Side-chain replacements in a nanobody against a hemimethylated DNA-binding domain protein

The target is a hemimethylated DNA-binding domain-containing protein from the Closterium peracerosum-strigosum-littorale complex.

Target sequence, possibly a single domain: MSETYVVVTSEVKELQDRMAALVASEHYEEACLVRDSLAMMEFRKRLLEIQAKPRIMYRVGDVIVHRRYGYRGVVYGHDPECSAPSSWQDAMKVDLLTHGRSQPFYHVLVDTRDRAGGVSTYVAQENLVAQSDASPVVHPWIPKFFVGFQDGTYVPGKKLRQVYPNDW

Starting nanobody, numbered sequentially rather than by an antibody scheme: EVQLVESGGGLVQPGGSLRLSCAASGYTVSKFTSGWYRQAPGKGREFVAAIILFLGPDYADSVKGRFTISRDNSKNTVYLQMNSLRAEDTAVYYCAAGFGAGIDEDYWGQGTQVTVSS

Folding the sequences together gives this model.
């Protein structure tokens, strides 16, 4: 999110607080004017959020590395922004990421040599790095999603092609 | 506040049954791979069963035919029906969905204890 977004968000909060104070003091005509200003700023905030959404960098079948933890995996799904509810985002500290929830998030099959047990993770785009000329990933669900491995990427099977028709 | 709440564990005799529940509020379980993992004392966490995103149920070989995973989307709840329990099924069972985001990759719920003992 940009510095403009931070300023707009702060102004929305200030207008909300001012409106509550005016209502509490029974200055209703002035509160209505503040309400109208708040509606305009909320609209501007929403437009900035729409314009700031980054495009996906990774597609189903891409082999990636987690920037912080170093594990390898293969992408088997993605969302244009975090699909988890806000309390999950709070628990996972999504708001401490540079781009917060307003970036793509990816479903990743983690190489069992890096994380035992055949795990799946849900990872912000900013935490991923592409691995060109990658070696194959070991995960028991790879044959369920993919039909081949070619030039460092996995070839999606029928189900993934149906869900993500533009990725292949 | 949204949490994954595991319940249904307890002490049971060999050959018995338990049903574990994983309830999520404000969290849509059908949008993620949802599953159960377990950890016995002194051992690593192991896969038990999952409803794999886009694909459906899958099971570890050690539980096939005895355990059944299911999901009720209207209640936003994942279940693990455990039948014909054995001593080696003794473990803490964890519901797992939507992890590895943000800073703390290893976030798991508190789990529910299953003890199979005569």
């Amino acid at each position: 999110m940009s510095e403009t977004y931070v300023v707009v968000t702060s102004e929305v909060k200030e207008l909300q607080d001012r409106m509550a104070a005016l209502v509490a003091s029974e200055h209703y005509e002035e509160a209505c004017l503040v309400r109208d200003s708040l509606a305009m700023m909320e609209f501007r905030k929403r437009l900035l959020e729409i314009q700031a959404k980054p495009r996906i960098m990774y597609r189903v079948g891409d082999v990636i590395v987690h920037r912080r933890y170093g594990y390898r995996g293969v992408v088997y799904g993605h969302d244009p922004e975090c699909s988890a509810p806000s309390s999950w985002q709070d628990a996972m500290k999504v708001d401490l990421l540079t781009h917060g929830r307003s970036q793509p998030f990816y479903h990743v099959l983690v190489d069992t040599r890096d994380r035992a047990g055949g795990v799946s993770t849900y990872v912000a785009q900013e935490n991923l790095v592409a691995q060109s000329d990658a070696s194959p990933v070991v995960h028991p669900w790879i044959p369920k999603f993919f039909v081949g491995f070619q030039d460092g990427t996995y070839v999606p099977g029928k189900k993934l092609r149906q869900v993500y028709p533009n990725d292949w | 506040e949204v949490q994954l709440v595991e319940s249904g564990g307890g002490l049971v005799q060999p050959g018995g049954s338990l049903r574990l529940s994983c309830a999520a509020s404000g969290y849509t379980v059908s949008k993620f791979t949802s599953g159960w993992y377990r950890q016995a004392p002194g051992k690593g966490r192991e896969f038990v069963a999952a409803i794999i995103l886009f694909l459906g149920p899958d099971y570890a070989d050690s539980v096939k035919g005895r355990f059944t995973i299911s999901r009720d989307n209207s209640k936003n709840t994942v279940y693990l029906q455990m039948n014909s329990l054995r001593a080696e099924d003794t473990a803490v069972y964890y519901c797992a969905a939507g992890f590895g985001a943000g800073i703390d990759e290893d976030y798991w719920g508190q789990g529910t204890q299953v003890t199979v003992s005569s």

All structures and binding effects here are computed, not measured.

The first trial is L55V in the binder's CDR2, where leucine rests against target K144, F145 and K159. With L55V, the binder's predicted hold on the target loosens sharply. The variant has no reliable pose, so its contacts can't explain the drop. The starting design remains the current lead.

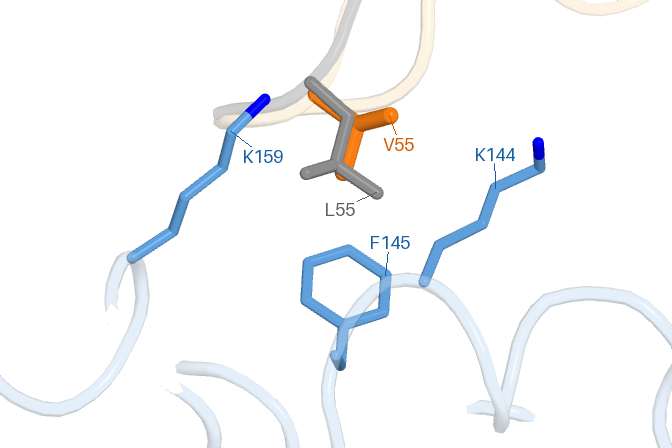
Binder L55V beside target K144, F145 and K159, with the old side chain gray, the new one orange and target residues blue. Here and below, any dashes link polar atoms that lie close in one sampled model; some don't hold up in repeat predictions, and the text doesn't count them.

Next is A101F in CDR3. The alanine touches target W88 and F105 and shares a backbone hydrogen bond with target Y122. Against the current lead, A101F is predicted to make a poorer binder. Phenylalanine keeps only the W88 contact, and binder F99 also loses its backbone bond to Y122. The ring probably needs more room than this arrangement of the loop allows.

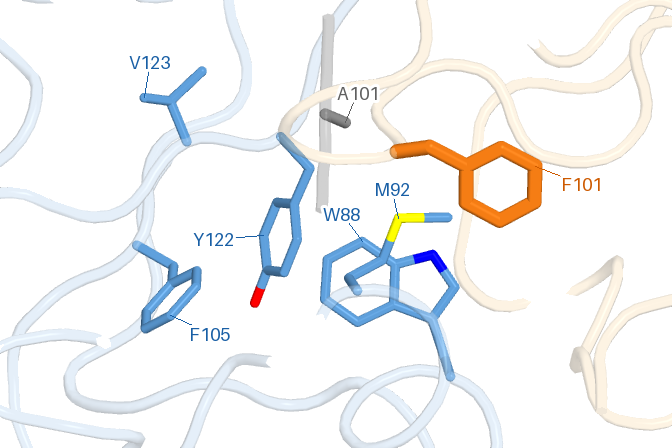
Binder A101F with target W88, M92, F105 and Y122.

F32T replaces a CDR1 ring that lies against target A84, H107 and Y122. This variant's computed binding is far weaker than that of the current lead. No dependable pose emerges, but a small, polar threonine is unlikely to cover the surface that phenylalanine does.

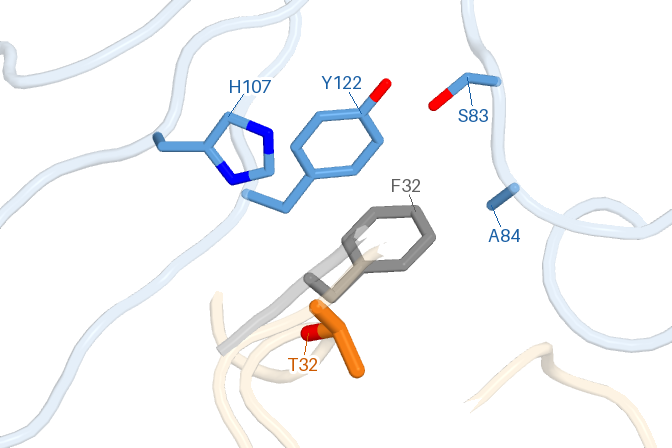
Binder F32T with target S83, A84, H107 and Y122.

I103Y changes a CDR3 residue that contacts target K93 and L96 and hydrogen bonds through its backbone to target Y69 and M92. With I103Y, the modelled association seems to deteriorate. Tyrosine finds no steady partner, the binder shifts, and the backbone bond between binder F99 and target Y122 goes. The larger side chain may unseat the loop.

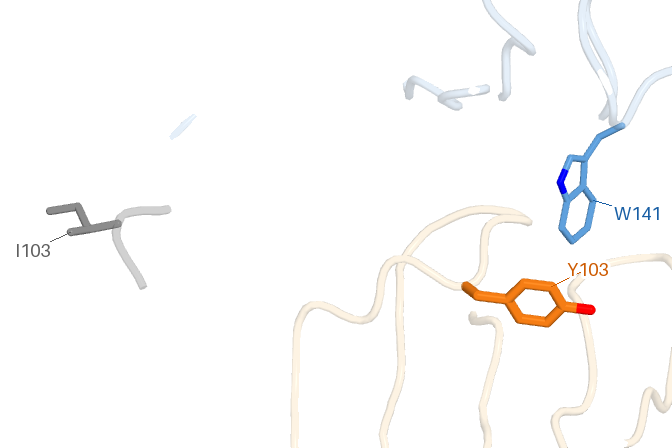
Binder I103Y near target W141, with the old binder laid onto the new pose.

A101S adds a hydroxyl to the binder alanine that meets target W88, F105 and Y122. The prediction is that it may leave the binder less potent than the current lead. Serine touches only target M92, and binder Y27 comes off target W88. Since both a large ring and a small polar group lose the Y122 bond, this pose seems to prefer something small and nonpolar here.

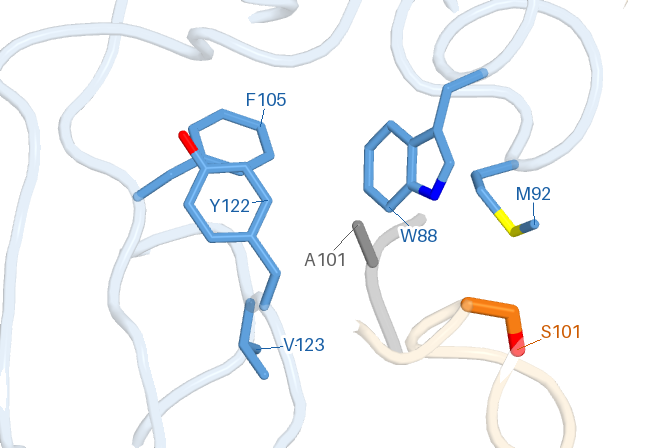
Binder A101S with target W88, M92, F105 and Y122.

K31R swaps one positive side chain for another in CDR1, where lysine only grazes target H107. With K31R, the binder's grip is expected to loosen. The variant can't be placed reliably, and so marginal an original contact doesn't explain the loss.

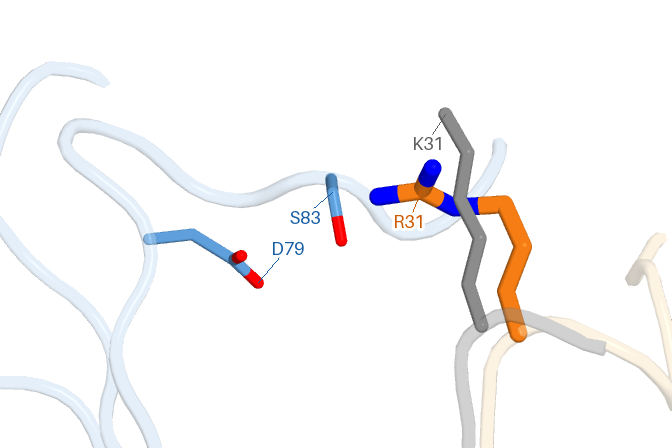
Binder K31R near target D79 and S83.

E105Q neutralizes a CDR3 glutamate that forms a salt bridge with target R115, lies against target Y69 and Y71, and bonds to Y69 through its backbone. Compared with the current lead, the result is predicted to be a poorer binder. There is no trustworthy pose to inspect. Glutamine is nearly the same shape, so the missing charge is the likeliest cause.

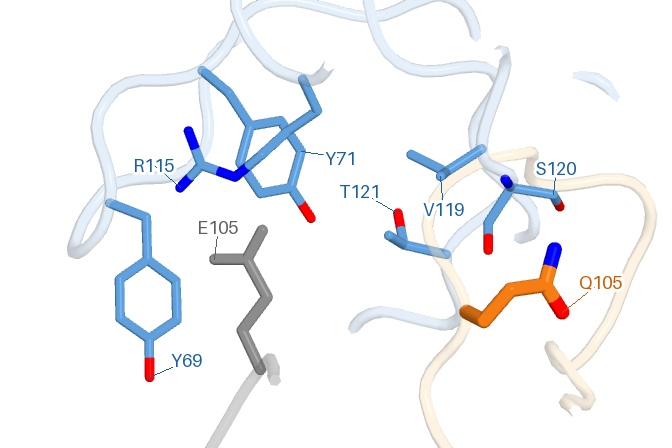
Binder E105Q laid onto the earlier pose, with target Y69, Y71 and R115.

L53F enlarges a CDR2 leucine that sits against target Y76 and H107. For this variant, predicted binding is much weaker than the current lead's. It settles into no convincing pose. Both residues are hydrophobic, which suggests that the wide, rigid ring is the wrong shape for the site.

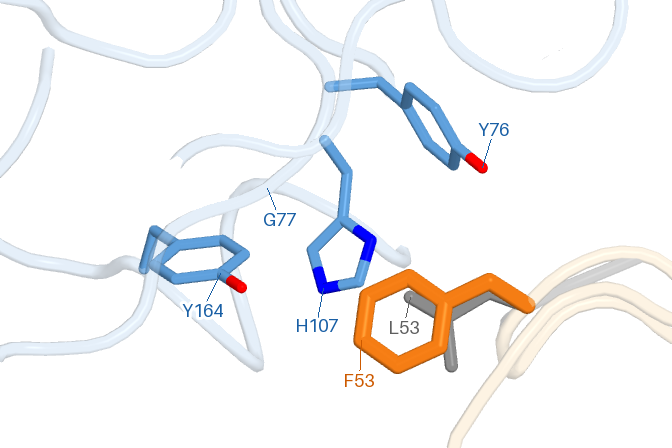
Binder L53F with target Y76, G77, H107 and Y164.

D58M removes a CDR2 aspartate that hydrogen bonds to target W141 and pairs with the charge of target K144. With D58M, the computed association appears to deteriorate badly. The pose is uncertain, but methionine can't reproduce a carboxylate's polar interactions, which plausibly accounts for the loss.

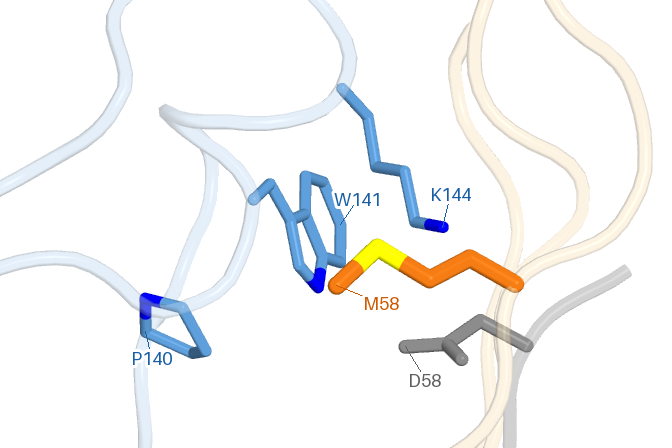
Binder D58M with target P140, W141 and K144.

F32Y adds a hydroxyl to the binder ring that contacts target A84, H107 and Y122. As modelled, it may render the binder far less potent than the current lead. No reliable pose results. The hydroxyl may be crowded or buried without a partner, and together with F32T this suggests that the starting pose needs an unadorned nonpolar ring.

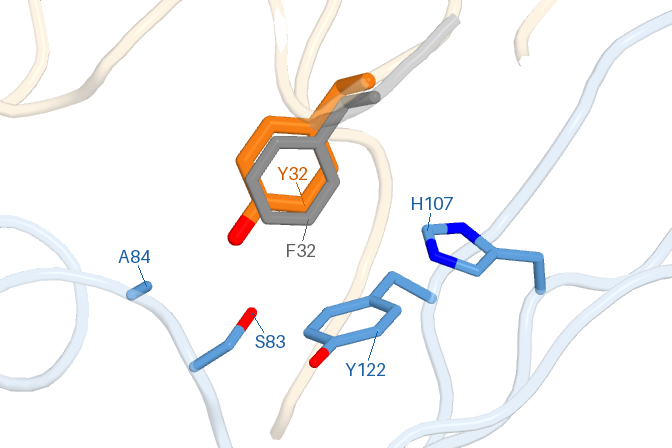
Binder F32Y with target S83, A84, H107 and Y122.

F99P alters CDR3 where phenylalanine touches target V119 and shares a backbone hydrogen bond with target Y122. With F99P, the predicted hold on the target tightens. Proline nestles against target W88 and Y122, and the pose shifts. Binder A101 now bonds backbone to backbone with target S120, binder F54 reaches target Y76, and binder D106 meets W88. In exchange, binder Y27 leaves W88, and binder T33 leaves target Y76 and W141. Proline restricts the backbone and stacks well on aromatic rings, so it may stabilize a different seating of the loop. F99P is carried forward as the current lead.

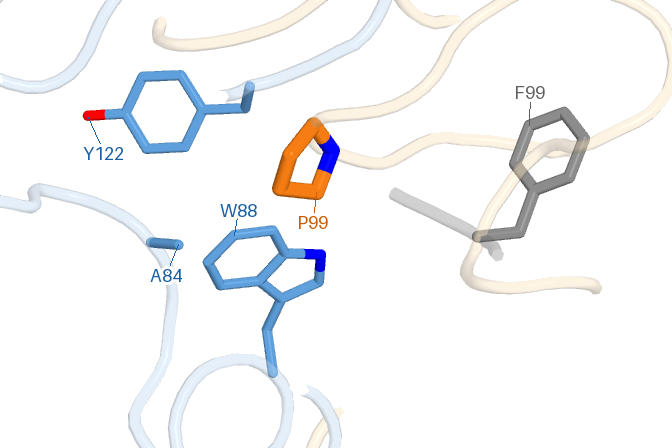
Binder F99P with target A84, W88 and Y122, the old binder laid onto the new pose.

G100L gives a side chain to the next binder residue, a glycine that just brushes target S120. Against the current lead, it is predicted to yield a poorer binder. Leucine reaches target W88, but the pose moves again. Binder T33 regains its old contacts, while the bond from binder A101 to S120 and the contact of binder F54 with target Y76 disappear. Glycine's small size or backbone freedom may be what lets the loop lie along S120.

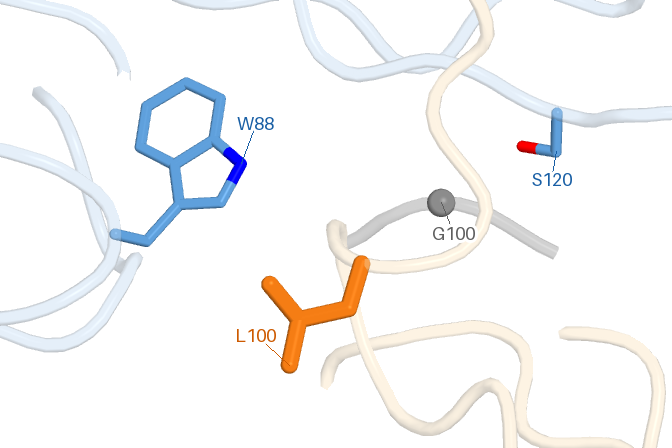
Binder G100L with target W88 and S120.

A101F is now tried on the F99P background, where the alanine's only contact is its backbone bond to target S120. This variant's computed binding is far stronger than that of the current lead. Phenylalanine keeps that bond and lays its ring against target W141. Binder P99 gains a backbone bond to target H107, binder D58 adds packing against target K144, and binder F32 trades its three original partners for target P85. The same replacement hurts in the starting design, so the likely difference is that F99P has moved position 101 to where a ring has both room and an aromatic partner. A101F joins the current lead.

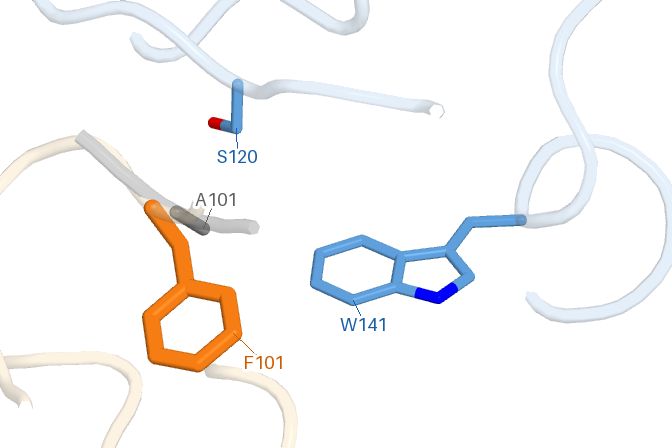
Binder A101F with target S120 and W141.

L55V also gets another trial, with the binder's leucine still against target K144, F145 and K159. With L55V, the predicted association seems to improve. Valine keeps all three partners, and binder A50 gains a contact with target W141. A shorter side chain may let CDR2 settle closer in this pose, although the contacts don't show why it costs so much in the starting design. The current lead now carries F99P, A101F and L55V.

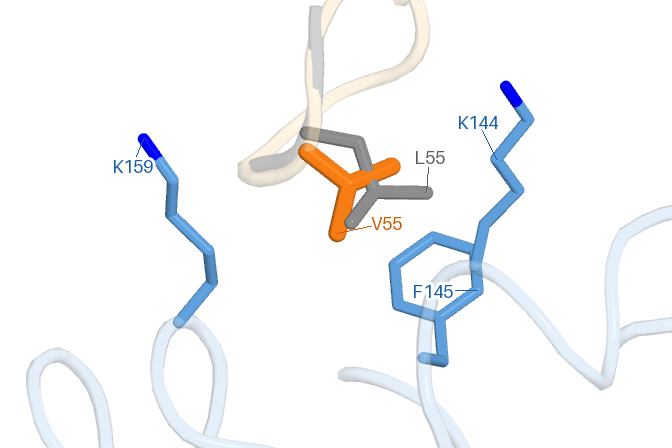
Binder L55V with target K144, F145 and K159.

P99T replaces the binder proline that contacts target A84, W88 and Y122 and bonds through its backbone to target H107. It is expected to leave the binder far less potent than the current lead. Threonine keeps only W88 and Y122, the pose shifts, binder F101 loses target W141, and binder F32 returns to its original partners. This fits the idea that proline's rigidity positions the loop for F101.

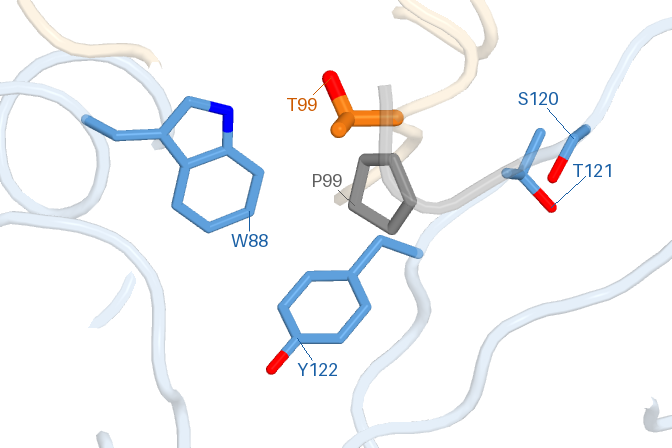
Binder P99T with target W88, S120, T121 and Y122, the old binder laid onto the new pose.

I103L changes the branching of a binder residue that now touches only target V119. With I103L, the modelled hold on the target is about unchanged. Leucine keeps V119 and adds target T121 with no clear benefit, so either aliphatic shape seems to fit. The current lead keeps isoleucine.

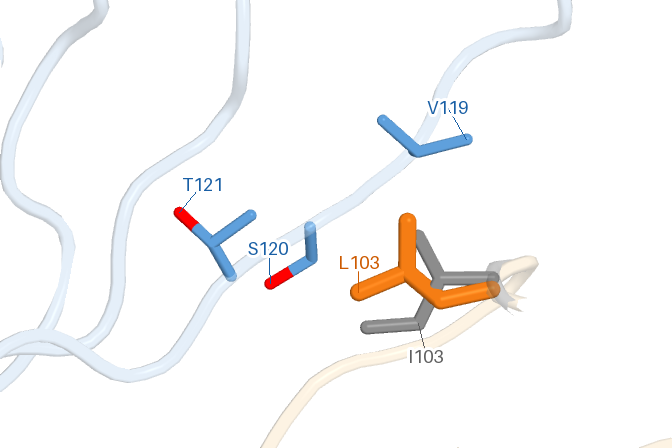
Binder I103L with target V119, S120 and T121.

The best design overall carries L55V, F99P and A101F. It is predicted to bind far better than the start, with a confidently modelled interface.

Its sequence: EVQLVESGGGLVQPGGSLRLSCAASGYTVSKFTSGWYRQAPGKGREFVAAIILFVGPDYADSVKGRFTISRDNSKNTVYLQMNSLRAEDTAVYYCAAGPGFGIDEDYWGQGTQVTVSS

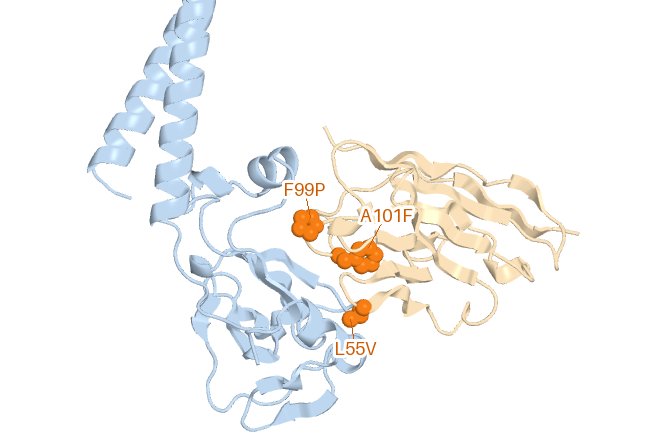
The whole final complex, with the target pale blue, the binder pale orange and the replaced side chains V55, P99 and F101 as orange spheres.

For this target, the predictions favor a binder that covers its aromatic residues with CDR2 and CDR3. In CDR3, that means proline at 99 against target W88 and Y122, glycine at 100, and phenylalanine at 101, bonded to the backbone of target S120 with its ring on target W141. Either isoleucine or leucine serves at 103, beside target V119. In CDR2, binder I52, F54 and V55 form a hydrophobic patch around target F145, though positions 52 and 54 are untested. Trials on the starting design also favor leucine at 53, against target H107, and a carboxylate at 58 for target W141 and K144.

The predictions disfavor threonine at binder position 99 and leucine at 100. In the starting pose they also disfavor a ring at 53, loss of charge at 58 or 105, threonine or tyrosine at 32, serine at 101, tyrosine at 103 and arginine at 31. Those warnings may depend on the pose, as A101F is favored only once P99 is present, and L55V only on the background carrying both P99 and F101.